Fitting a nanobody to a bacterial Cro/CI family regulator

How does a binder grip a patch where aromatic and aliphatic side chains lie among acids and bases? This largely helical site on a bacterial Cro/CI family transcriptional regulator poses that problem: its nonpolar surface must be covered without stranding the charges nearby.

Target sequence: MPIAVKLGVMMAERNVKSKDLAAYIGITEANLSLLKQGKVKGVRFETLEKICEFLDCEPGDILRIDRRGSSEQTD

Starting nanobody: QVQLVESGGGLVQAGASLRLSCAASGSSDLKYVRVLGWYRQAPGKQRELVAAIFRRSGDENYADSVKGRFTISRDRAKNMVYLQMNSLKPEDTAVYYCNFLTVKDKRAYFSWGQGTQVTVSS

Folding the sequences together gives this model.
Amino acid sequence: MPIAVKLGVMMAERNVKSKDLAAYIGITEANLSLLKQGKVKGVRFETLEKICEFLDCEPGDILRIDRRGSSEQTD
Amino acid sequence: QVQLVESGGGLVQAGASLRLSCAASGSSDLKYVRVLGWYRQAPGKQRELVAAIFRRSGDENYADSVKGRFTISRDRAKNMVYLQMNSLKPEDTAVYYCNFLTVKDKRAYFSWGQGTQVTVSS
């Protein structure tokens, strides 16, 4: 998988729950869960911007090139 | 810490308008606010987001049930947040809460007001 989704890591760092993030950015908790797991084919730039404003981070903190495969995501 | 106090609730007839106000205080922590929002809770229901405004972009989100009728706004100089509620319906009856999200020292904090009652009679 070339893109690793680190949204769950950022949410844990900020102590942000899925319920709150999903509500404020206007998506369902189910869709947020799929995004956290990397089980999506993409994310809208508008959604990514709202996530980053909410969490006070950059897109690169959420989406990273996974050069070591999926095992790194389970650390 | 950020302290929030809501006002402007009341009893109105269907079709009327109300404007809710949220006064924020807490001095130095106000600069860490990222998102400002309004929630509501109707009897027997879970608290739901009504409207949110993102501090930097100014982007707004609204619940589908209020789109086109409610408008969130703010006055940064007075640390006030408003919810203009037009074309009110009985199903808008709820306690309305102001909510601020701050991110400080890499941690998010939510501040809530005590709520203001809005009752819409048919």

Structures and binding effects alike are computed rather than measured, so they may be mistaken. Numbering is sequential along each chain. All mutations are in the nanobody, and each candidate is built on the incumbent, the best design so far, replacing it only by outperforming it.

Q: Nanobody Arg34 in CDR1 forms a salt bridge with target Asp56, and Ala52 in CDR2 rests against target Tyr24. How does predicted affinity change with R34E and A52W?

A: It falls sharply, and no reliable pose emerges. Glutamate may repel target Asp56, or tryptophan may crowd target Tyr24.

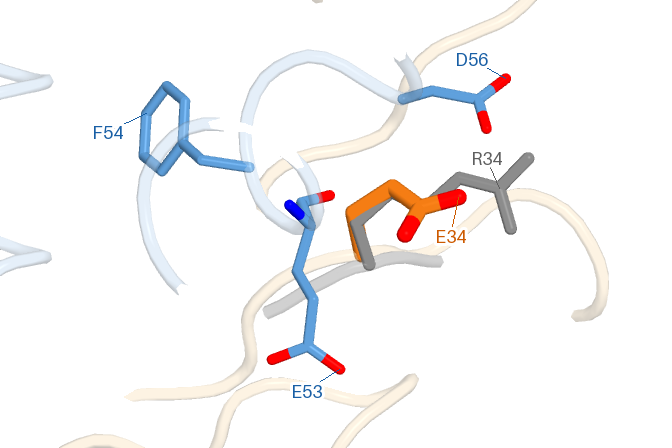
R34E overlaid on the earlier pose near target Glu53, Phe54 and Asp56, with the old side chain gray, the new orange and the target blue. Throughout, dashed lines are the polar contacts of just the one model drawn; the text follows the consensus of the predictions, so the two can differ.

Q: Nanobody Phe110 in CDR3 lies against target Asp20, Tyr24 and Phe54. Does F110V improve the modelled fit?

A: No, predicted binding worsens, and the pose becomes uncertain. Valine is probably too short to cover what the ring covered.

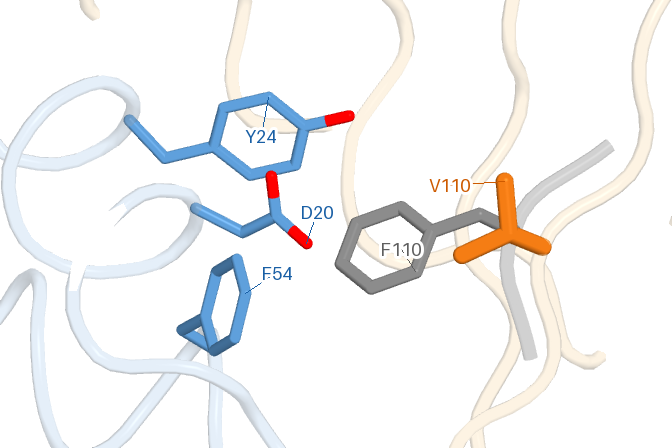
F110V with target Asp20, Tyr24 and Phe54.

Q: Nanobody Arg56 in CDR2 grazes target Glu53, and Lys106 in CDR3 contacts target Glu13. Is R56Y with K106R predicted to be better, worse or the same?

A: Much worse, with no dependable pose. Losing a positive charge near acidic residues may hurt, but these light contacts explain little.

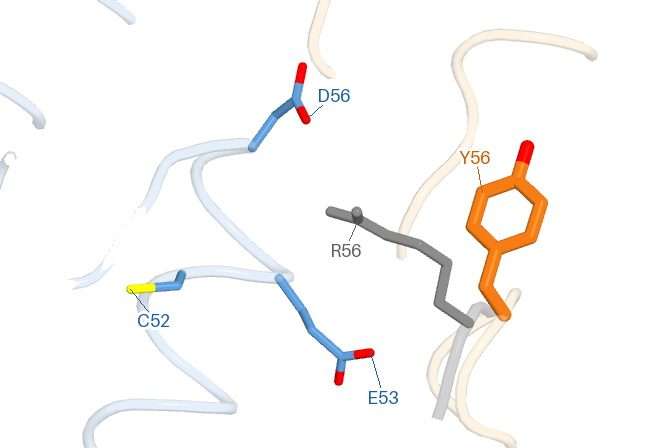
R56Y overlaid on the earlier pose near target Glu53 and Asp56.

Q: Nanobody Leu36 in CDR1 makes no lasting target contact. Compared with the incumbent, does L36M have improved predicted binding?

A: Yes, and it becomes the incumbent. Methionine also stays off the target, although nanobody Val103 now reaches target Arg14. Any effect is presumably indirect.

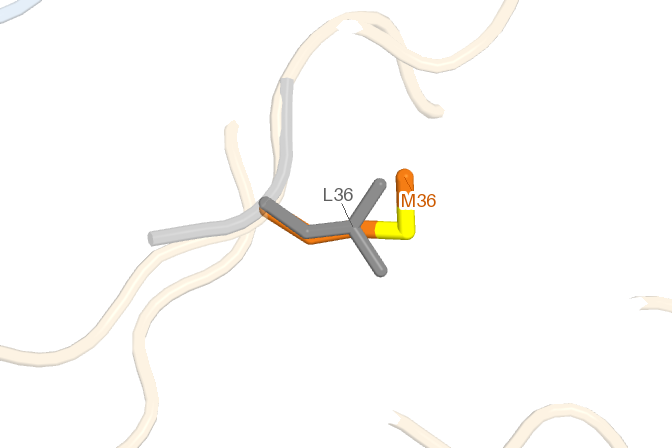
L36M, with no target residue close enough to draw.

Q: Nanobody Asn61 in CDR2 hydrogen-bonds to target Lys50 and the Tyr24 backbone, while Leu101 in CDR3 leans on target Phe54. What do N61W and L101Y do to predicted affinity?

A: It drops steeply, and the placement is unreliable. Both mutations add bulk, and tryptophan probably cannot reproduce asparagine's hydrogen bonds.

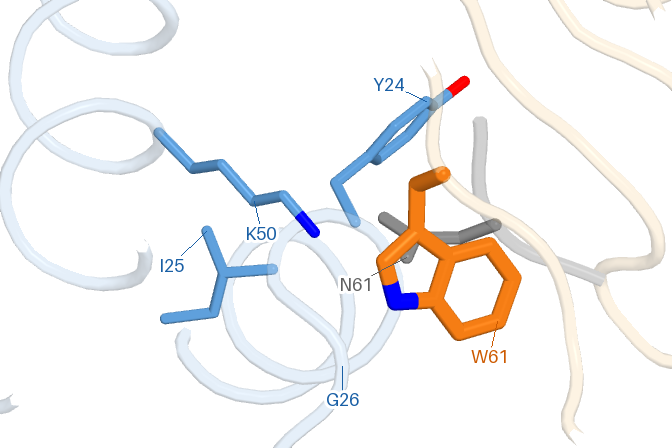
N61W with target Tyr24, Ile25 and Lys50.

Q: Nanobody Asn61 holds those same bonds, and Val103 in CDR3 touches target Arg14 and Asp56. Do N61D and V103I improve the modelled fit?

A: No, predicted binding is far worse, without a credible pose. Aspartate cannot donate a hydrogen bond to a backbone carbonyl, which may matter, though the larger isoleucine could also be responsible.

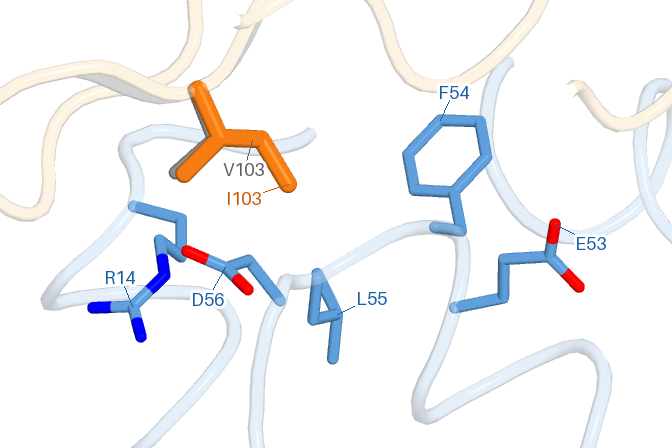
V103I overlaid on the earlier pose near target Arg14 and Asp56.

Q: Nanobody Phe54 in CDR2 nestles among target Tyr24, Ile25, Lys50 and Glu53. Is F54R expected to bind better, worse or the same?

A: Far worse, and the model cannot place it confidently. Despite the nearby glutamate, this spot seems to need a nonpolar ring, and arginine would bring positive charge toward target Lys50.

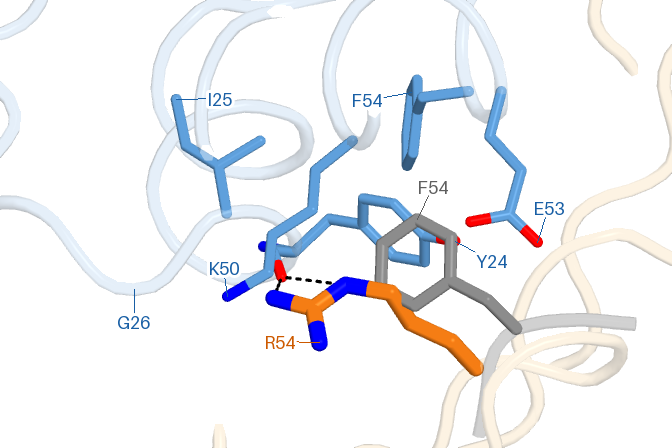
F54R with target Tyr24, Ile25, Lys50 and Glu53.

Q: Nanobody Arg34 pairs with target Asp56, and Leu101 touches target Phe54. Does R34K with L101H surpass the incumbent in predicted binding?

A: Yes, and both are carried forward. Lysine keeps the salt bridge, while histidine keeps contact with target Phe54 and hydrogen-bonds to its backbone. Nanobody Lys106 shifts from target Glu13 to Arg14, which Val103 leaves. The new bond plausibly helps, though neither mutation is tested alone.

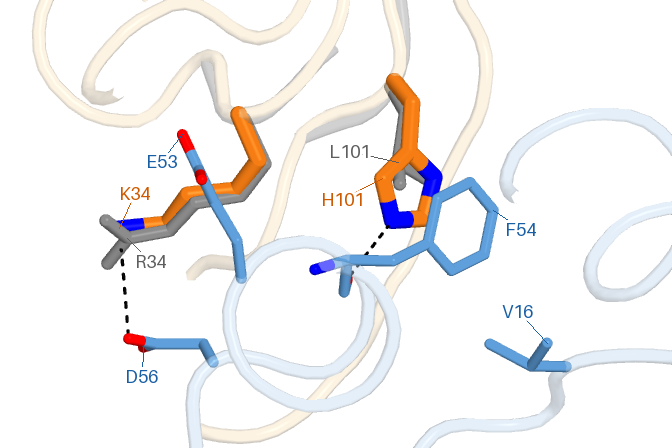
R34K and L101H with target Phe54 and Asp56.

Q: Nanobody Phe54 contacts target Tyr24, Ile25, Lys50 and Glu53, while Asp59 in CDR2 touches target Lys50 near the like-charged Glu49. How does predicted affinity respond to F54Y and D59T?

A: It falls heavily, leaving the pose in doubt. The added hydroxyl may not fit, or aspartate's attraction to target Lys50 may be missed.

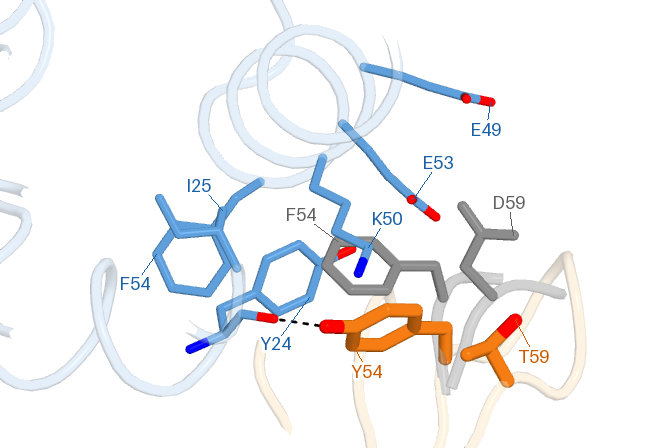
F54Y and D59T with target Tyr24, Glu49, Lys50 and Glu53.

Q: Nanobody Lys34 forms a salt bridge with target Asp56. Does K34Q improve the modelled fit?

A: No, predicted binding is about unchanged, and lysine stays. Glutamine still touches target Asp56 without the salt bridge, suggesting that the charge pair contributes little.

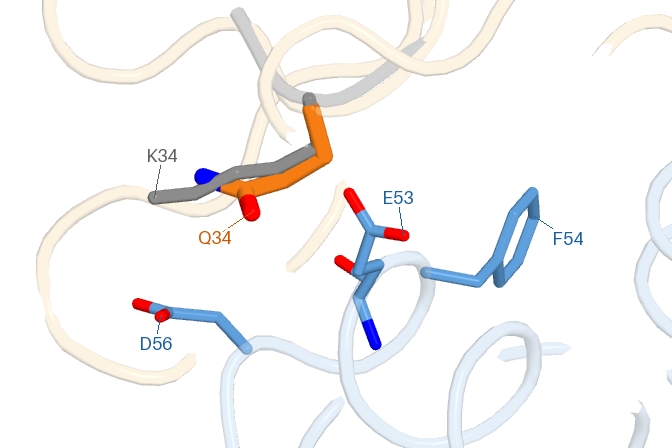
K34Q with target Glu53, Phe54 and Asp56.

Q: Nanobody Ala108 in CDR3 touches target Arg14, and their backbones share a hydrogen bond. Is A108G predicted to be better, worse or the same?

A: Better, making it the incumbent. The backbone bond survives without the methyl group. Nanobody Tyr39 gains a hydrogen bond to target Asp20, the Asn99 backbone bonds to target Tyr24, and the two Phe54 residues meet. Glycine may let the loop settle more comfortably.

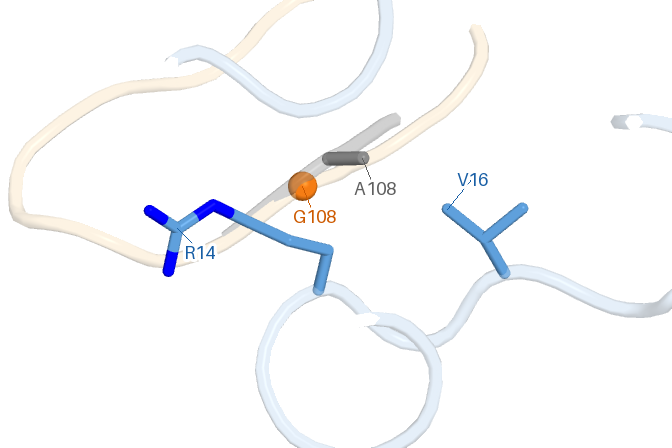
A108G with target Arg14 and Val16.

Q: Nanobody Ser57 in CDR2 hydrogen-bonds to target Glu53 through side chain and backbone. Does S57T improve on the incumbent's predicted binding?

A: No, it is on a par, and serine stays. Threonine merely rests against target Glu53, so those bonds appear dispensable or offset by packing.

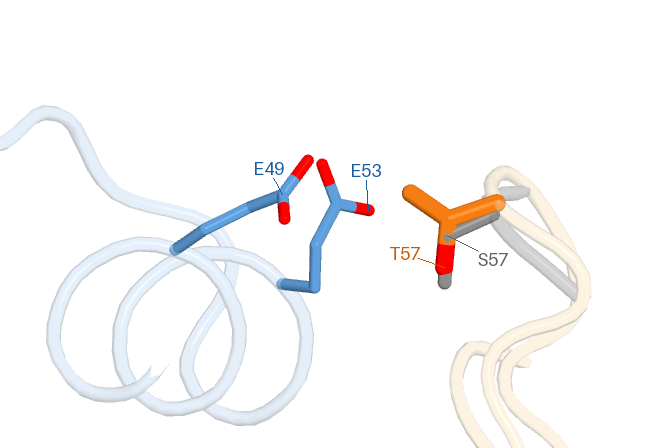
S57T with target Glu49 and Glu53.

Q: Nanobody Lys34 pairs with target Asp56, while nanobody Phe54 contacts target Tyr24, Ile25, Lys50, Glu53 and Phe54. What happens to predicted affinity with K34Q and F54W?

A: It plunges, and no trustworthy pose remains. K34Q alone was tolerated earlier, so suspicion falls on the oversized tryptophan.

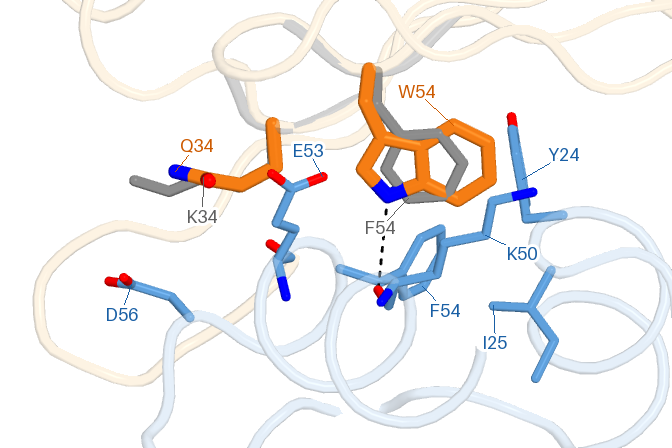
F54W and K34Q with target Tyr24, Lys50, Phe54 and Asp56.

Q: Nanobody Val35 in CDR1 meets target Tyr24 and Phe54, and Asp59 lies against target Lys50 near Glu49. Do V35A and D59G improve the modelled fit?

A: No, predicted binding worsens greatly, with an uncertain pose. Glycine may loosen CDR2 and forfeit the lysine contact, but this pair cannot assign blame.

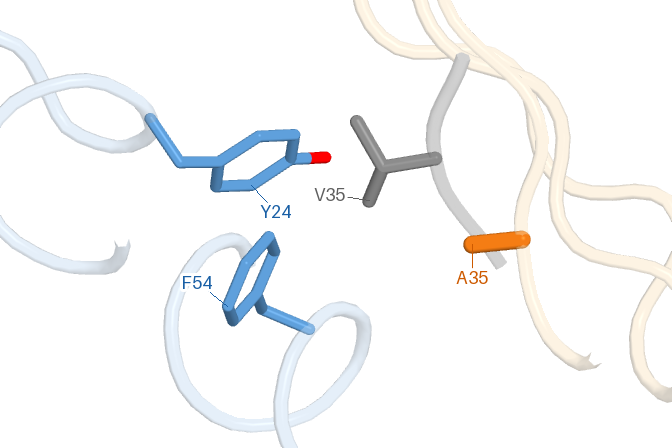
V35A with target Tyr24 and Phe54.

Q: Nanobody Ser57 hydrogen-bonds to target Glu53, and Arg107 in CDR3 brushes target Glu13. Is S57D with R107L expected to be better, worse or the same?

A: Much worse. Aspartate sits near target Glu49 and Glu53, leucine finds no stable contact, and the two Phe54 residues separate. Repulsion among the acids is the likeliest cause.

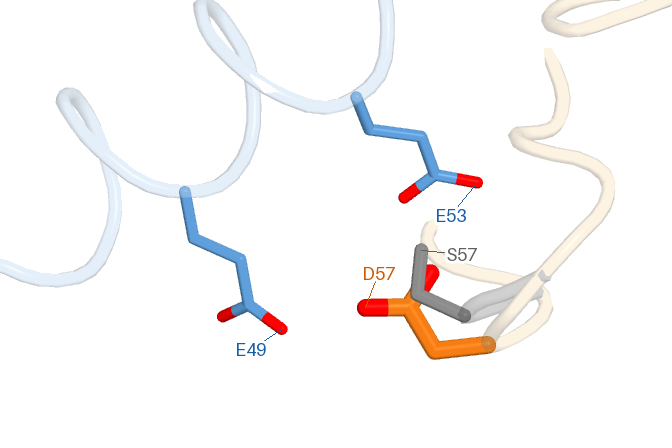
S57D with target Glu49 and Glu53.

Q: Nanobody Arg55 in CDR2 only skims target Glu53. Against the incumbent, does R55S have improved predicted binding?

A: No, it is roughly level and is not kept. Serine makes similarly faint contact, suggesting that this side chain matters little.

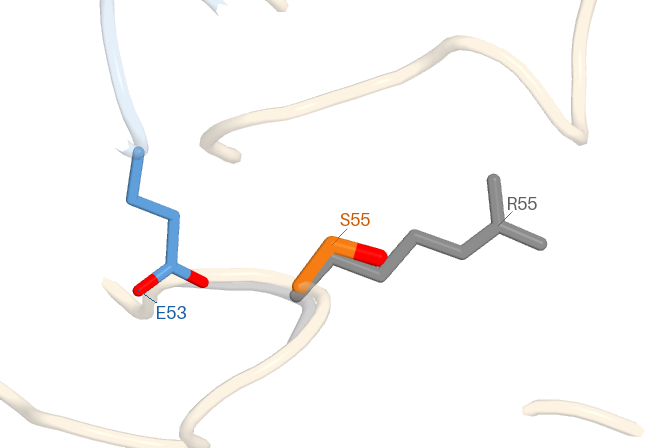
R55S with target Glu53.

Q: Nanobody Lys34 pairs with target Asp56, and Gly37 in CDR1 lies just within reach of target Tyr24. How does predicted affinity change with K34R and G37N?

A: It falls sharply, with no convincing pose. Arginine was accommodated in the starting design, so asparagine crowding target Tyr24 is the likelier explanation.

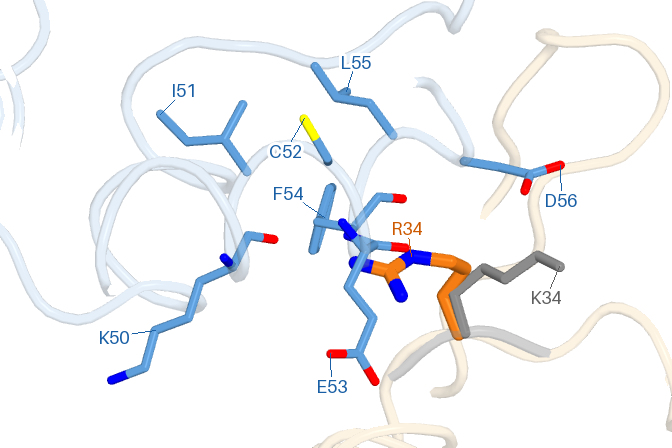
K34R overlaid on the earlier pose near target Glu53, Phe54 and Asp56.

Q: Nanobody Val35 touches target Tyr24 and Phe54, and the Lys106 backbone hydrogen-bonds to target Arg14. Do V35A and K106G improve the modelled fit?

A: Yes, predicted binding improves, and both are kept. Alanine retains the aromatic contacts and glycine the backbone bond. The nanobody's Gly37 and Arg47 backbones now bond to target Tyr24 and Lys19 respectively, while Phe110 leaves Tyr24. Smaller side chains may permit closer seating, though neither earns separate credit. The result also suggests that D59G drove the earlier loss alongside V35A.

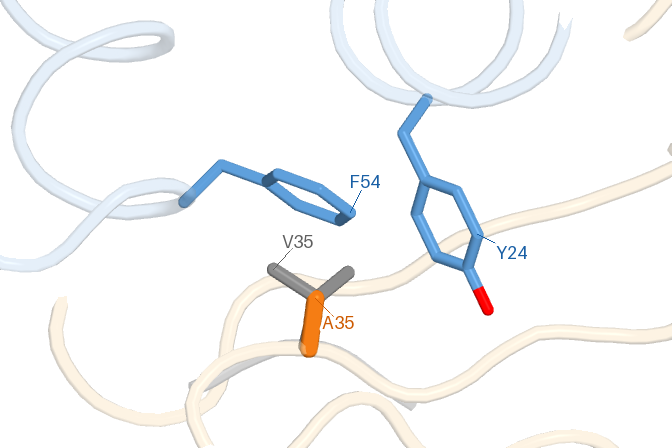
V35A with target Tyr24 and Phe54.

This last incumbent is the overall best. It carries R34K, V35A, L36M, L101H, K106G and A108G, has a confidently modelled interface, and is predicted to bind far better than the start.

Final nanobody: QVQLVESGGGLVQAGASLRLSCAASGSSDLKYVKAMGWYRQAPGKQRELVAAIFRRSGDENYADSVKGRFTISRDRAKNMVYLQMNSLKPEDTAVYYCNFHTVKDGRGYFSWGQGTQVTVSS

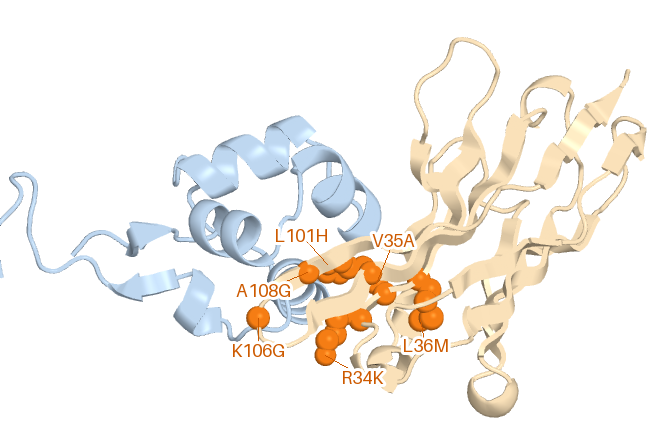
The final complex, with the target pale blue, the nanobody pale orange and the mutated side chains as orange spheres.

The predictions favor a close fit around target Tyr24 and Phe54. Phenylalanines at nanobody positions 54 and 110 have the clearest support, since a single substitution at either costs predicted binding. Small residues at nanobody positions 35, 37 and 52 appear to leave room for the target's rings, with methionine at 36 helping indirectly.

Around this core, the models favor compact hydrogen-bonding side chains: nanobody Asn61 for target Lys50 and the Tyr24 backbone, and His101 for the target Phe54 backbone. Target Arg14 is held through the nanobody's backbone, so glycine suits positions 106 and 108. Nanobody position 34 accepts lysine or glutamine, and Asp59 seems worth keeping beside target Lys50.

The predictions argue against extra bulk near target Tyr24 and against new acids facing target Glu49, Glu53 or Asp56, although those warnings rest on paired mutations.